The starting design was a 73-residue minibinder with three helices, set against a VOC domain-containing protein, of which the sequence shown may be a single domain.

Target sequence: MHHSRLSTLVIDCQVDDLATATAFWSKALGKPVASPDQDGDGRYAELRTAADEPIILLQKVEHASRVHLDIETDDLDAEVARLERLGARRIAFVRERWWVMEAPGGHRFCVVKPQRETFGPHLNRWD

Starting binder sequence: PTEGERRAFEEFREEILEKMRELKAQPDPSNEQYDAVLERIAKKIRESPAMAEEYQLLLRHFIQFERMQNGGR

Predicted complex (target, then binder):
Amino acid sequence: MHHSRLSTLVIDCQVDDLATATAFWSKALGKPVASPDQDGDGRYAELRTAADEPIILLQKVEHASRVHLDIETDDLDAEVARLERLGARRIAFVRERWWVMEAPGGHRFCVVKPQRETFGPHLNRWD
Amino acid sequence: PTEGERRAFEEFREEILEKMRELKAQPDPSNEQYDAVLERIAKKIRESPAMAEEYQLLLRHFIQFERMQNGGR
């Protein structure tokens, strides 16, 4: 038995300056910026969402712009095995800390440990 | 939260940002180095309920910093 949920929508932006994309998505989604990039690199922003909504992140990337999903789980091995049975394939186990996978439609996604101190409520339970 | 609690958060946040710059300068920081910082932030979330939301945002920022530094997305 293990649990999972949709954790995060990650907006990957192939841009020179993340500020314009951050302002657009903040206004488009009606979600204020909660954590602007403050390390000076301009590579990260988080929008403020409710506790029962997925986290919405923006990041600066070198590849073509896309959106990817993070699935968070309390058991990486069990969740990856479950997703494989549904037709996903493993791409990489990065630093032994998270999985990059590919769905049958060709979309990349990540399987990660819980991204919030509280893991729940509204978890999927898998037996 | 009190003014002292907010000030403590800002001081801690600056420490974490400095740690991020130090890790960014290293060619291949160990998982133990990342975990040490993660644990310091997690402890603040548990100990400082009045500022827990702000410490939680800092935790997520650090997690994404680790992922971006290591080629993950």

Helix 3 supplied most of the interface, lying across the target's strands. Its Arg60 and Arg67 formed salt bridges with target Glu46 and Asp70, respectively, while its His61 and Gln64 rested against target Tyr44. Helix 2 and the loop before it met target Arg95 and Arg97, and helix 1 reached target Asp41 through Lys24.

Each variant was made from the best design so far, called the template. All structures and binding outcomes here were predicted by a model, and experiments might show otherwise.

## Variant 1: Glu66Met

Glu66Met, in helix 3, made the design more likely to bind, by the model. The glutamate had formed a salt bridge with target Arg97, whereas methionine lay against target Arg95 and Trp98. Binder Tyr34 and Leu38 gained contact with target Arg95 and Arg97, respectively, and binder Arg60 gained a hydrogen bond to the backbone of target Gln115, although binder Asn31 and Ile45 lost contacts. A flexible nonpolar side chain probably suited the tryptophan ring and the arginine's carbon stem. This variant became the template.

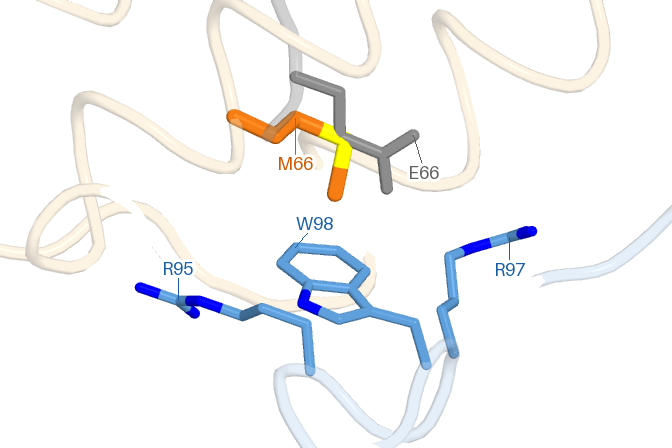
Glu66Met beside target Arg95, Arg97 and Trp98, with the old side chain in gray, the new one in orange and target residues in blue. The close-ups each come from a single predicted structure, whose polar contacts are dashed; the description keeps to bonds found in a majority of the models.

## Variant 2: Asn70Tyr

With Asn70Tyr, at the end of helix 3, the model judged binding less likely. Asparagine had touched target Val94 and Arg95 and hydrogen-bonded to the latter. Tyrosine kept only Val94, and binder Asp28 lost its salt bridge to Arg95 as well. The bulky ring may have disturbed the polar contacts around that arginine, and the change was dropped.

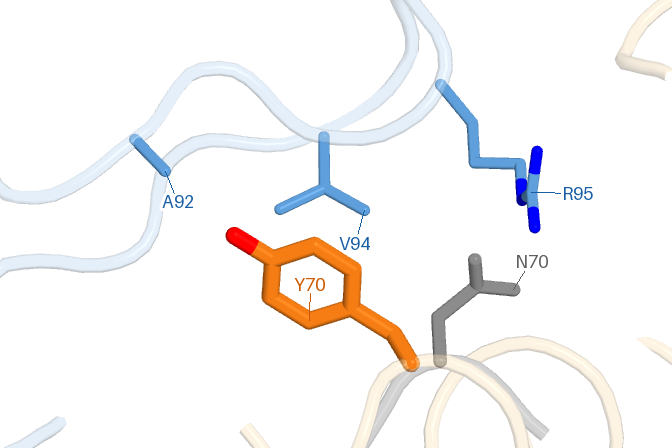
Asn70Tyr with target Ala92, Val94 and Arg95.

## Variant 3: Arg67Gln

The helix 3 change Arg67Gln left the design far less likely to bind in the model. Arginine had paired with target Asp70 while lying against target Trp98 and Cys110. Glutamine is shorter and neutral, so it cannot supply that salt bridge. The variant could not be placed reliably on the target, leaving the lost charge pair a plausible but unconfirmed cause. Arg67 stayed.

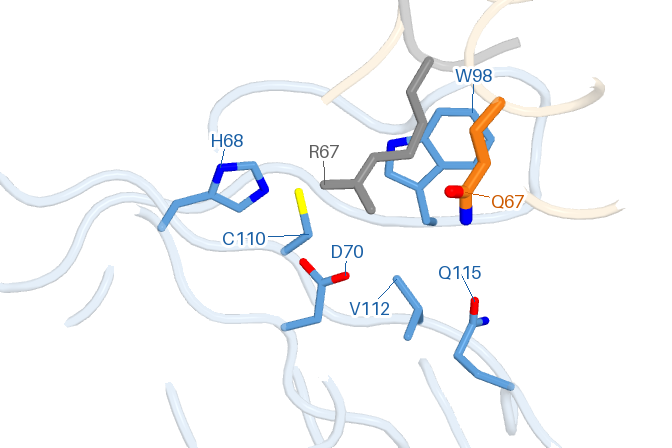
Arg67Gln among target residues including Asp70, Trp98 and Cys110.

## Variant 4: Asp35Leu

Predicted binding became far less likely with Asp35Leu in helix 2. Aspartate had formed a salt bridge with target Arg97, and leucine, though similarly branched, offers nothing to a positive charge. No dependable bound structure emerged, but the result suggested that this salt bridge helped anchor helix 2. The template kept Asp35.

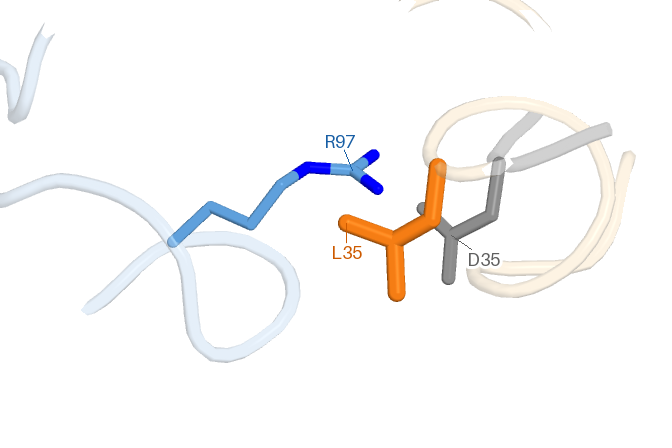
Asp35Leu next to target Arg97.

## Variant 5: Asn70Gln

Asn70Gln lowered the modelled likelihood of binding. Glutamine carries the same amide as asparagine on a chain one carbon longer. It still touched target Arg95, but lost the hydrogen bond to it and the contact with target Val94. The reach of the amide therefore seemed to matter at this end of helix 3, and Asn70 was retained.

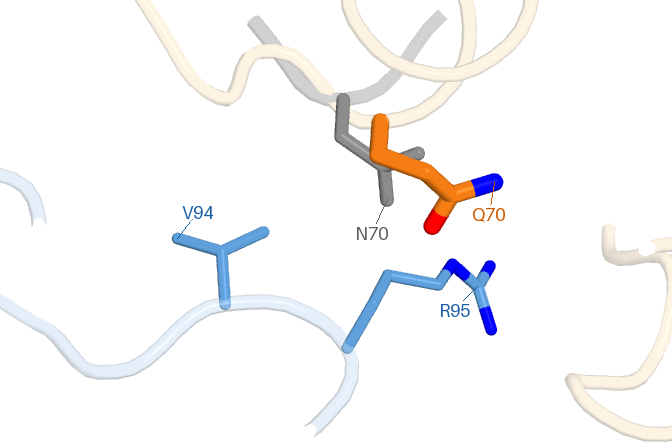
Asn70Gln beside target Val94 and Arg95.

## Variant 6: Arg13His + Tyr34Leu + Gln64Leu

Arg13His + Tyr34Leu + Gln64Leu, one change in each helix, gave a design far less likely to bind, by the model. In the template, Arg13 had only grazed the target loop around Gln38, and Tyr34 had leaned on target Arg95. Gln64 had touched target Tyr44, Leu57 and Gln59, making a hydrogen bond to Gln59 that a leucine side chain cannot form. The variant's position on the target was uncertain, and no single change could be blamed. None was kept.

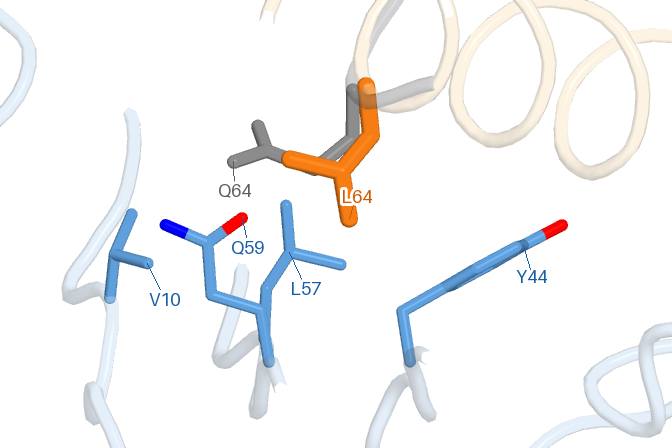
Gln64Leu with target Val10, Tyr44, Leu57 and Gln59.

## Variant 7: Ala52His + His61Ile + Asn70Val

The model found binding far less likely after Ala52His + His61Ile + Asn70Val, all in helix 3. Ala52 had made no consistent contact, whereas His61 had rested on target Tyr44 and Asn70 had hydrogen-bonded to target Arg95. Valine lacks a side-chain hydrogen-bonding group, and both it and isoleucine branch close to the backbone, which helices tend to disfavor. Without a trustworthy complex or separate tests, these remained possible causes only. The template stood.

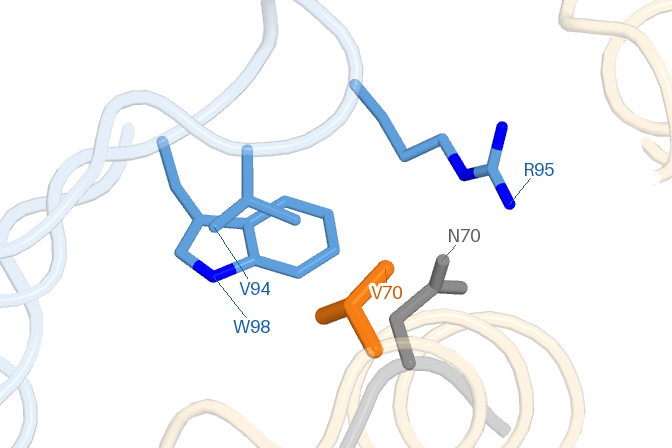
Asn70Val near target Val94, Arg95 and Trp98.

## Variant 8: Arg13Leu + Asp35Glu + Glu54Trp

A design carrying Arg13Leu + Asp35Glu + Glu54Trp was less likely to bind, according to the model. Leu13 in helix 1 only brushed target Gln38, Glu35 preserved the salt bridge to target Arg97, and position 54 in helix 3 had no stable contact before or after. Elsewhere, binder Leu57 lost target Ala34 and binder Arg67 lost target Cys110. The contacts at the changed sites did not explain the decline, and the set was discarded.

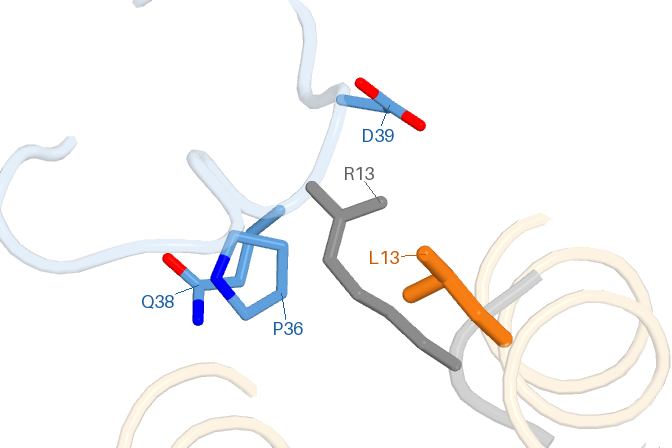
Arg13Leu beside target Pro36, Gln38 and Asp39.

## Variant 9: Asp28Trp

Asp28Trp, in the loop before helix 2, reduced the predicted chance of binding. Tryptophan lay against target Arg95 but gave up the salt bridge that aspartate had made with it. Binder Leu38, Arg60 and Met66 also lost contacts gained in the first variant. An aromatic ring can pair well with arginine, yet here a negative charge appeared to serve better, so Asp28 remained.

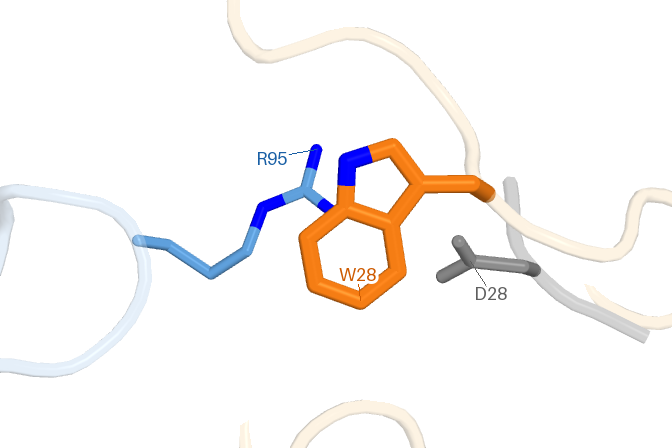
Asp28Trp next to target Arg95.

## Variant 10: Ser30Tyr + Tyr34Asp + Asn70Trp

Together, Ser30Tyr + Tyr34Asp + Asn70Trp made binding less likely in the model. Loop position 30 lost its faint contact with target Arg95, and Trp70 kept only target Val94. Asp34 replaced tyrosine's packing against Arg95 with a salt bridge, but binder Asp28 and Asn31 lost their polar bonds to that arginine. The new charge pair may not have repaid the disrupted network, though the changes could not be judged separately. All were set aside.

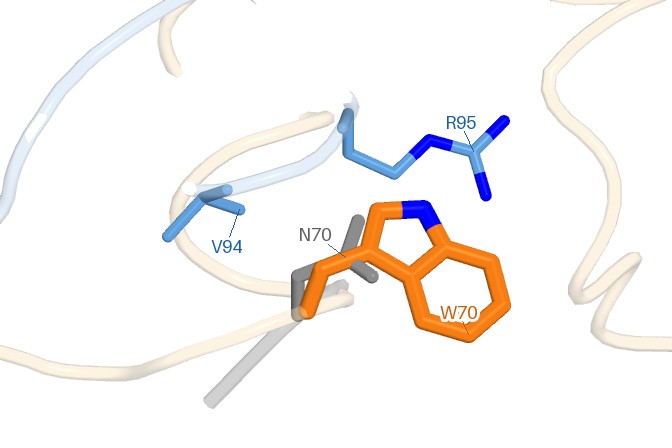
Asn70Trp with target Val94 and Arg95.

## Variant 11: His61Asn

His61Asn, in helix 3, left the modelled likelihood of binding about the same. Asparagine kept histidine's contact with target Tyr44, added hydrogen bonds to it and reached target Gln38. Contacts also appeared near the binder's C-terminus, but others vanished, including the salt bridge from binder Glu53 to target Arg48 and the hydrogen bond from binder Asn70 to target Arg95. Gains and losses apparently cancelled, and the template kept His61.

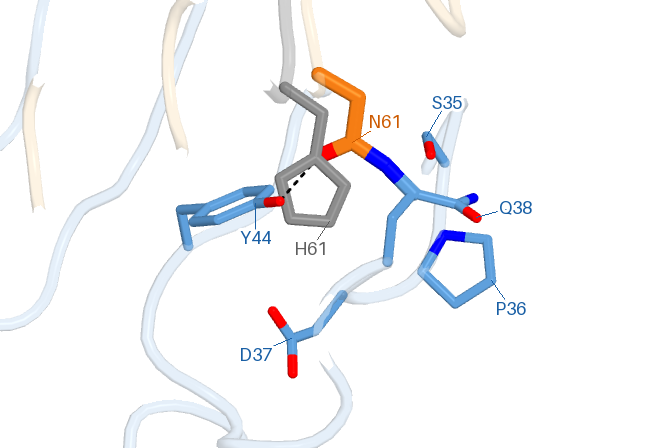
His61Asn among target residues including Gln38 and Tyr44.

## Variant 12: Lys24Arg

By the model, Lys24Arg in helix 1 made the design more likely to bind. In the current template, lysine only skimmed target Asp41 and Arg43. Arginine formed a salt bridge with Asp41, probably helped by its longer reach and broader charged group. It also came close to the positive Arg43, but the attraction seemed to outweigh that repulsion. The change was carried forward alongside Met66.

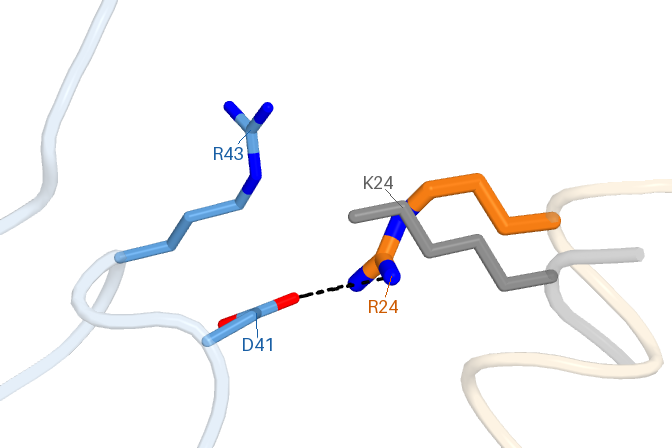
Lys24Arg beside target Asp41 and Arg43.

## Variant 13: Gln26Met + Met68Tyr + Arg73Leu

Gln26Met + Met68Tyr + Arg73Leu gave a design far more likely to bind, by the model. Loop position 26 made no lasting contact in either form. In helix 3, Met68 had touched target Gln59, whereas Tyr68 rested on target Val61 and hydrogen-bonded to the backbone of target Glu62.

At the C-terminus, Arg73 had made only glancing contact with target Arg66, a like charge. Leu73 settled against target His68, Val100, Arg108, Phe109 and Cys110, and its backbone hydrogen-bonded to target Gln59 and His68. Binder Arg60 also gained packing against target Gln115. Seating the tail in a partly nonpolar site was a plausible source of the gain, as were the tyrosine's contacts, but no variant isolated either. All three changes entered the template.

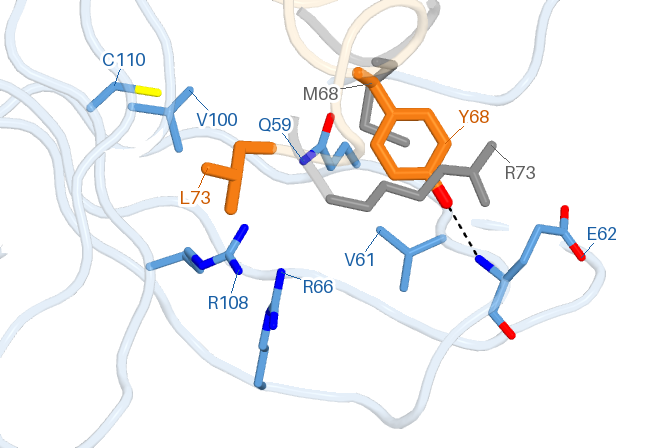
Arg73Leu and Met68Tyr with target Gln59, Val61, Glu62, Arg66, Val100, Arg108 and Cys110.

## Variant 14: His61Leu

After His61Leu in helix 3, the design was predicted to be far less likely to bind. Leucine still touched target Tyr44 and added target Asp39, while binder Asn70 gained target Val94 and binder Arg60 lost its packing against target Gln115. These small shifts did not explain so large a drop. Since asparagine had been tolerated in an earlier template, the position may have needed a polar side chain. His61 was kept.

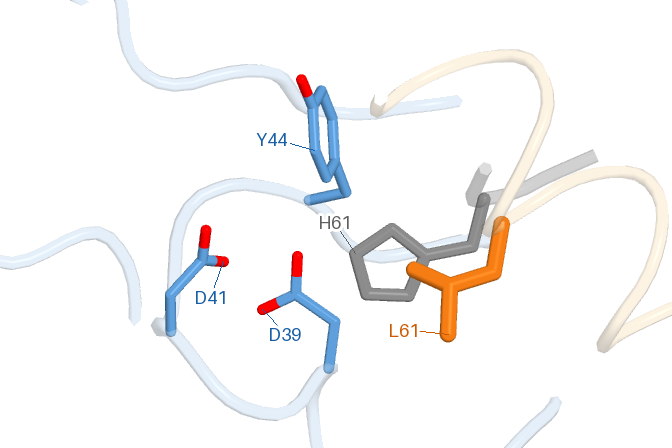
His61Leu near target Asp39, Asp41 and Tyr44.

## Variant 15: Gly72Asn

Gly72Asn, in the binder's tail, sharply cut the modelled likelihood of binding. Glycine had scarcely met target His63 and Arg66, whereas Asn72 touched target Val100 and hydrogen-bonded through its backbone to target Arg108. However, neighboring Leu73 lost its backbone hydrogen bonds to target Gln59 and His68, bonding to Arg66 instead. Glycine permits backbone shapes that other residues adopt less easily, and that freedom probably helped seat the tail. The template retained Gly72.

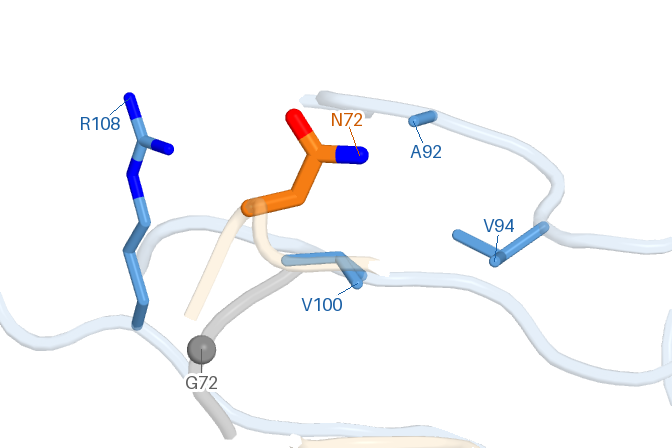
Gly72Asn with target Ala92, Val94, Val100 and Arg108, the old binder overlaid on the new pose.

## Variant 16: Arg24His

The model made the Arg24His variant less likely to bind. The salt bridge from helix 1 to target Asp41 disappeared, and histidine, shorter and mostly neutral, found no regular partner. Binder Glu14 also came near the like charge of target Asp39. New contacts from binder Leu57 and His61 apparently did not compensate, and Arg24 stayed.

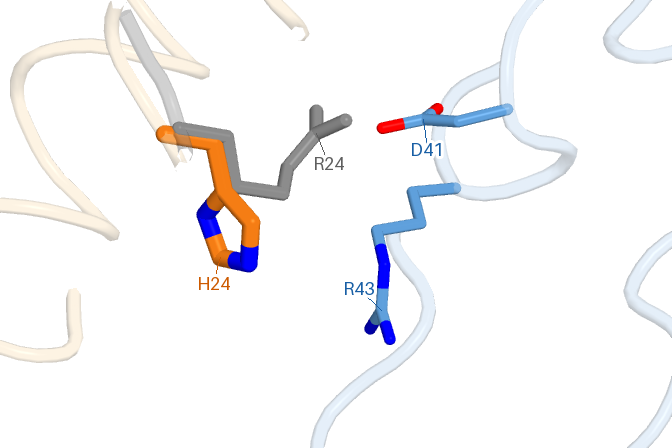
Arg24His beside target Asp41 and Arg43.

## The final design

The best design was variant 13, which carried Lys24Arg + Gln26Met + Glu66Met + Met68Tyr + Arg73Leu. By the model, it was far more likely to bind than the starting design, and its interface was predicted with confidence.

Final binder sequence: PTEGERRAFEEFREEILEKMRELRAMPDPSNEQYDAVLERIAKKIRESPAMAEEYQLLLRHFIQFMRYQNGGL

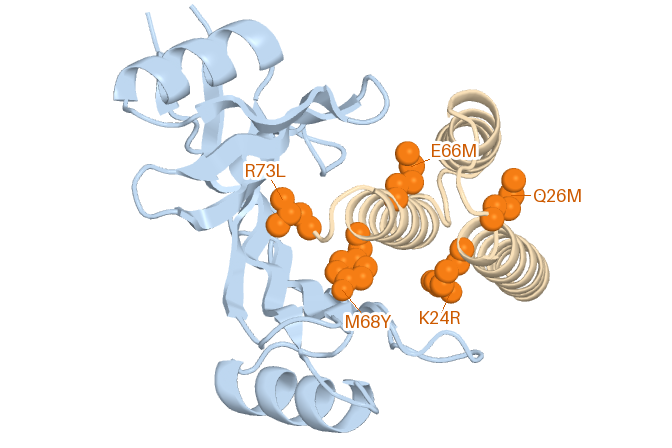
The whole final complex, with the target in pale blue, the binder in pale orange and side chains that differ from the start as orange spheres.

The predictions favored a binder that matched the target's charges: arginines at 24, 60 and 67 facing target Asp41, Glu46 and Asp70, and acidic residues at 28 and 35 facing target Arg95 and Arg97. Along helix 3, they favored histidine or asparagine at 61 against target Tyr44, nonpolar methionine at 66 against target Trp98, and the short amide of Asn70 at target Arg95. The preferred design also kept Gln64 and combined Tyr68 with a flexible Gly72 and a hydrophobic Leu73, although positions 64, 68 and 73 were changed only in groups.

The predictions argued against removing the charge at 24, 28, 35 or 67, enlarging the side chain at 70, or placing leucine at 61. They also warned against gaining local contacts at the expense of the network around target Arg95 or the backbone hydrogen bonds that held the binder's tail.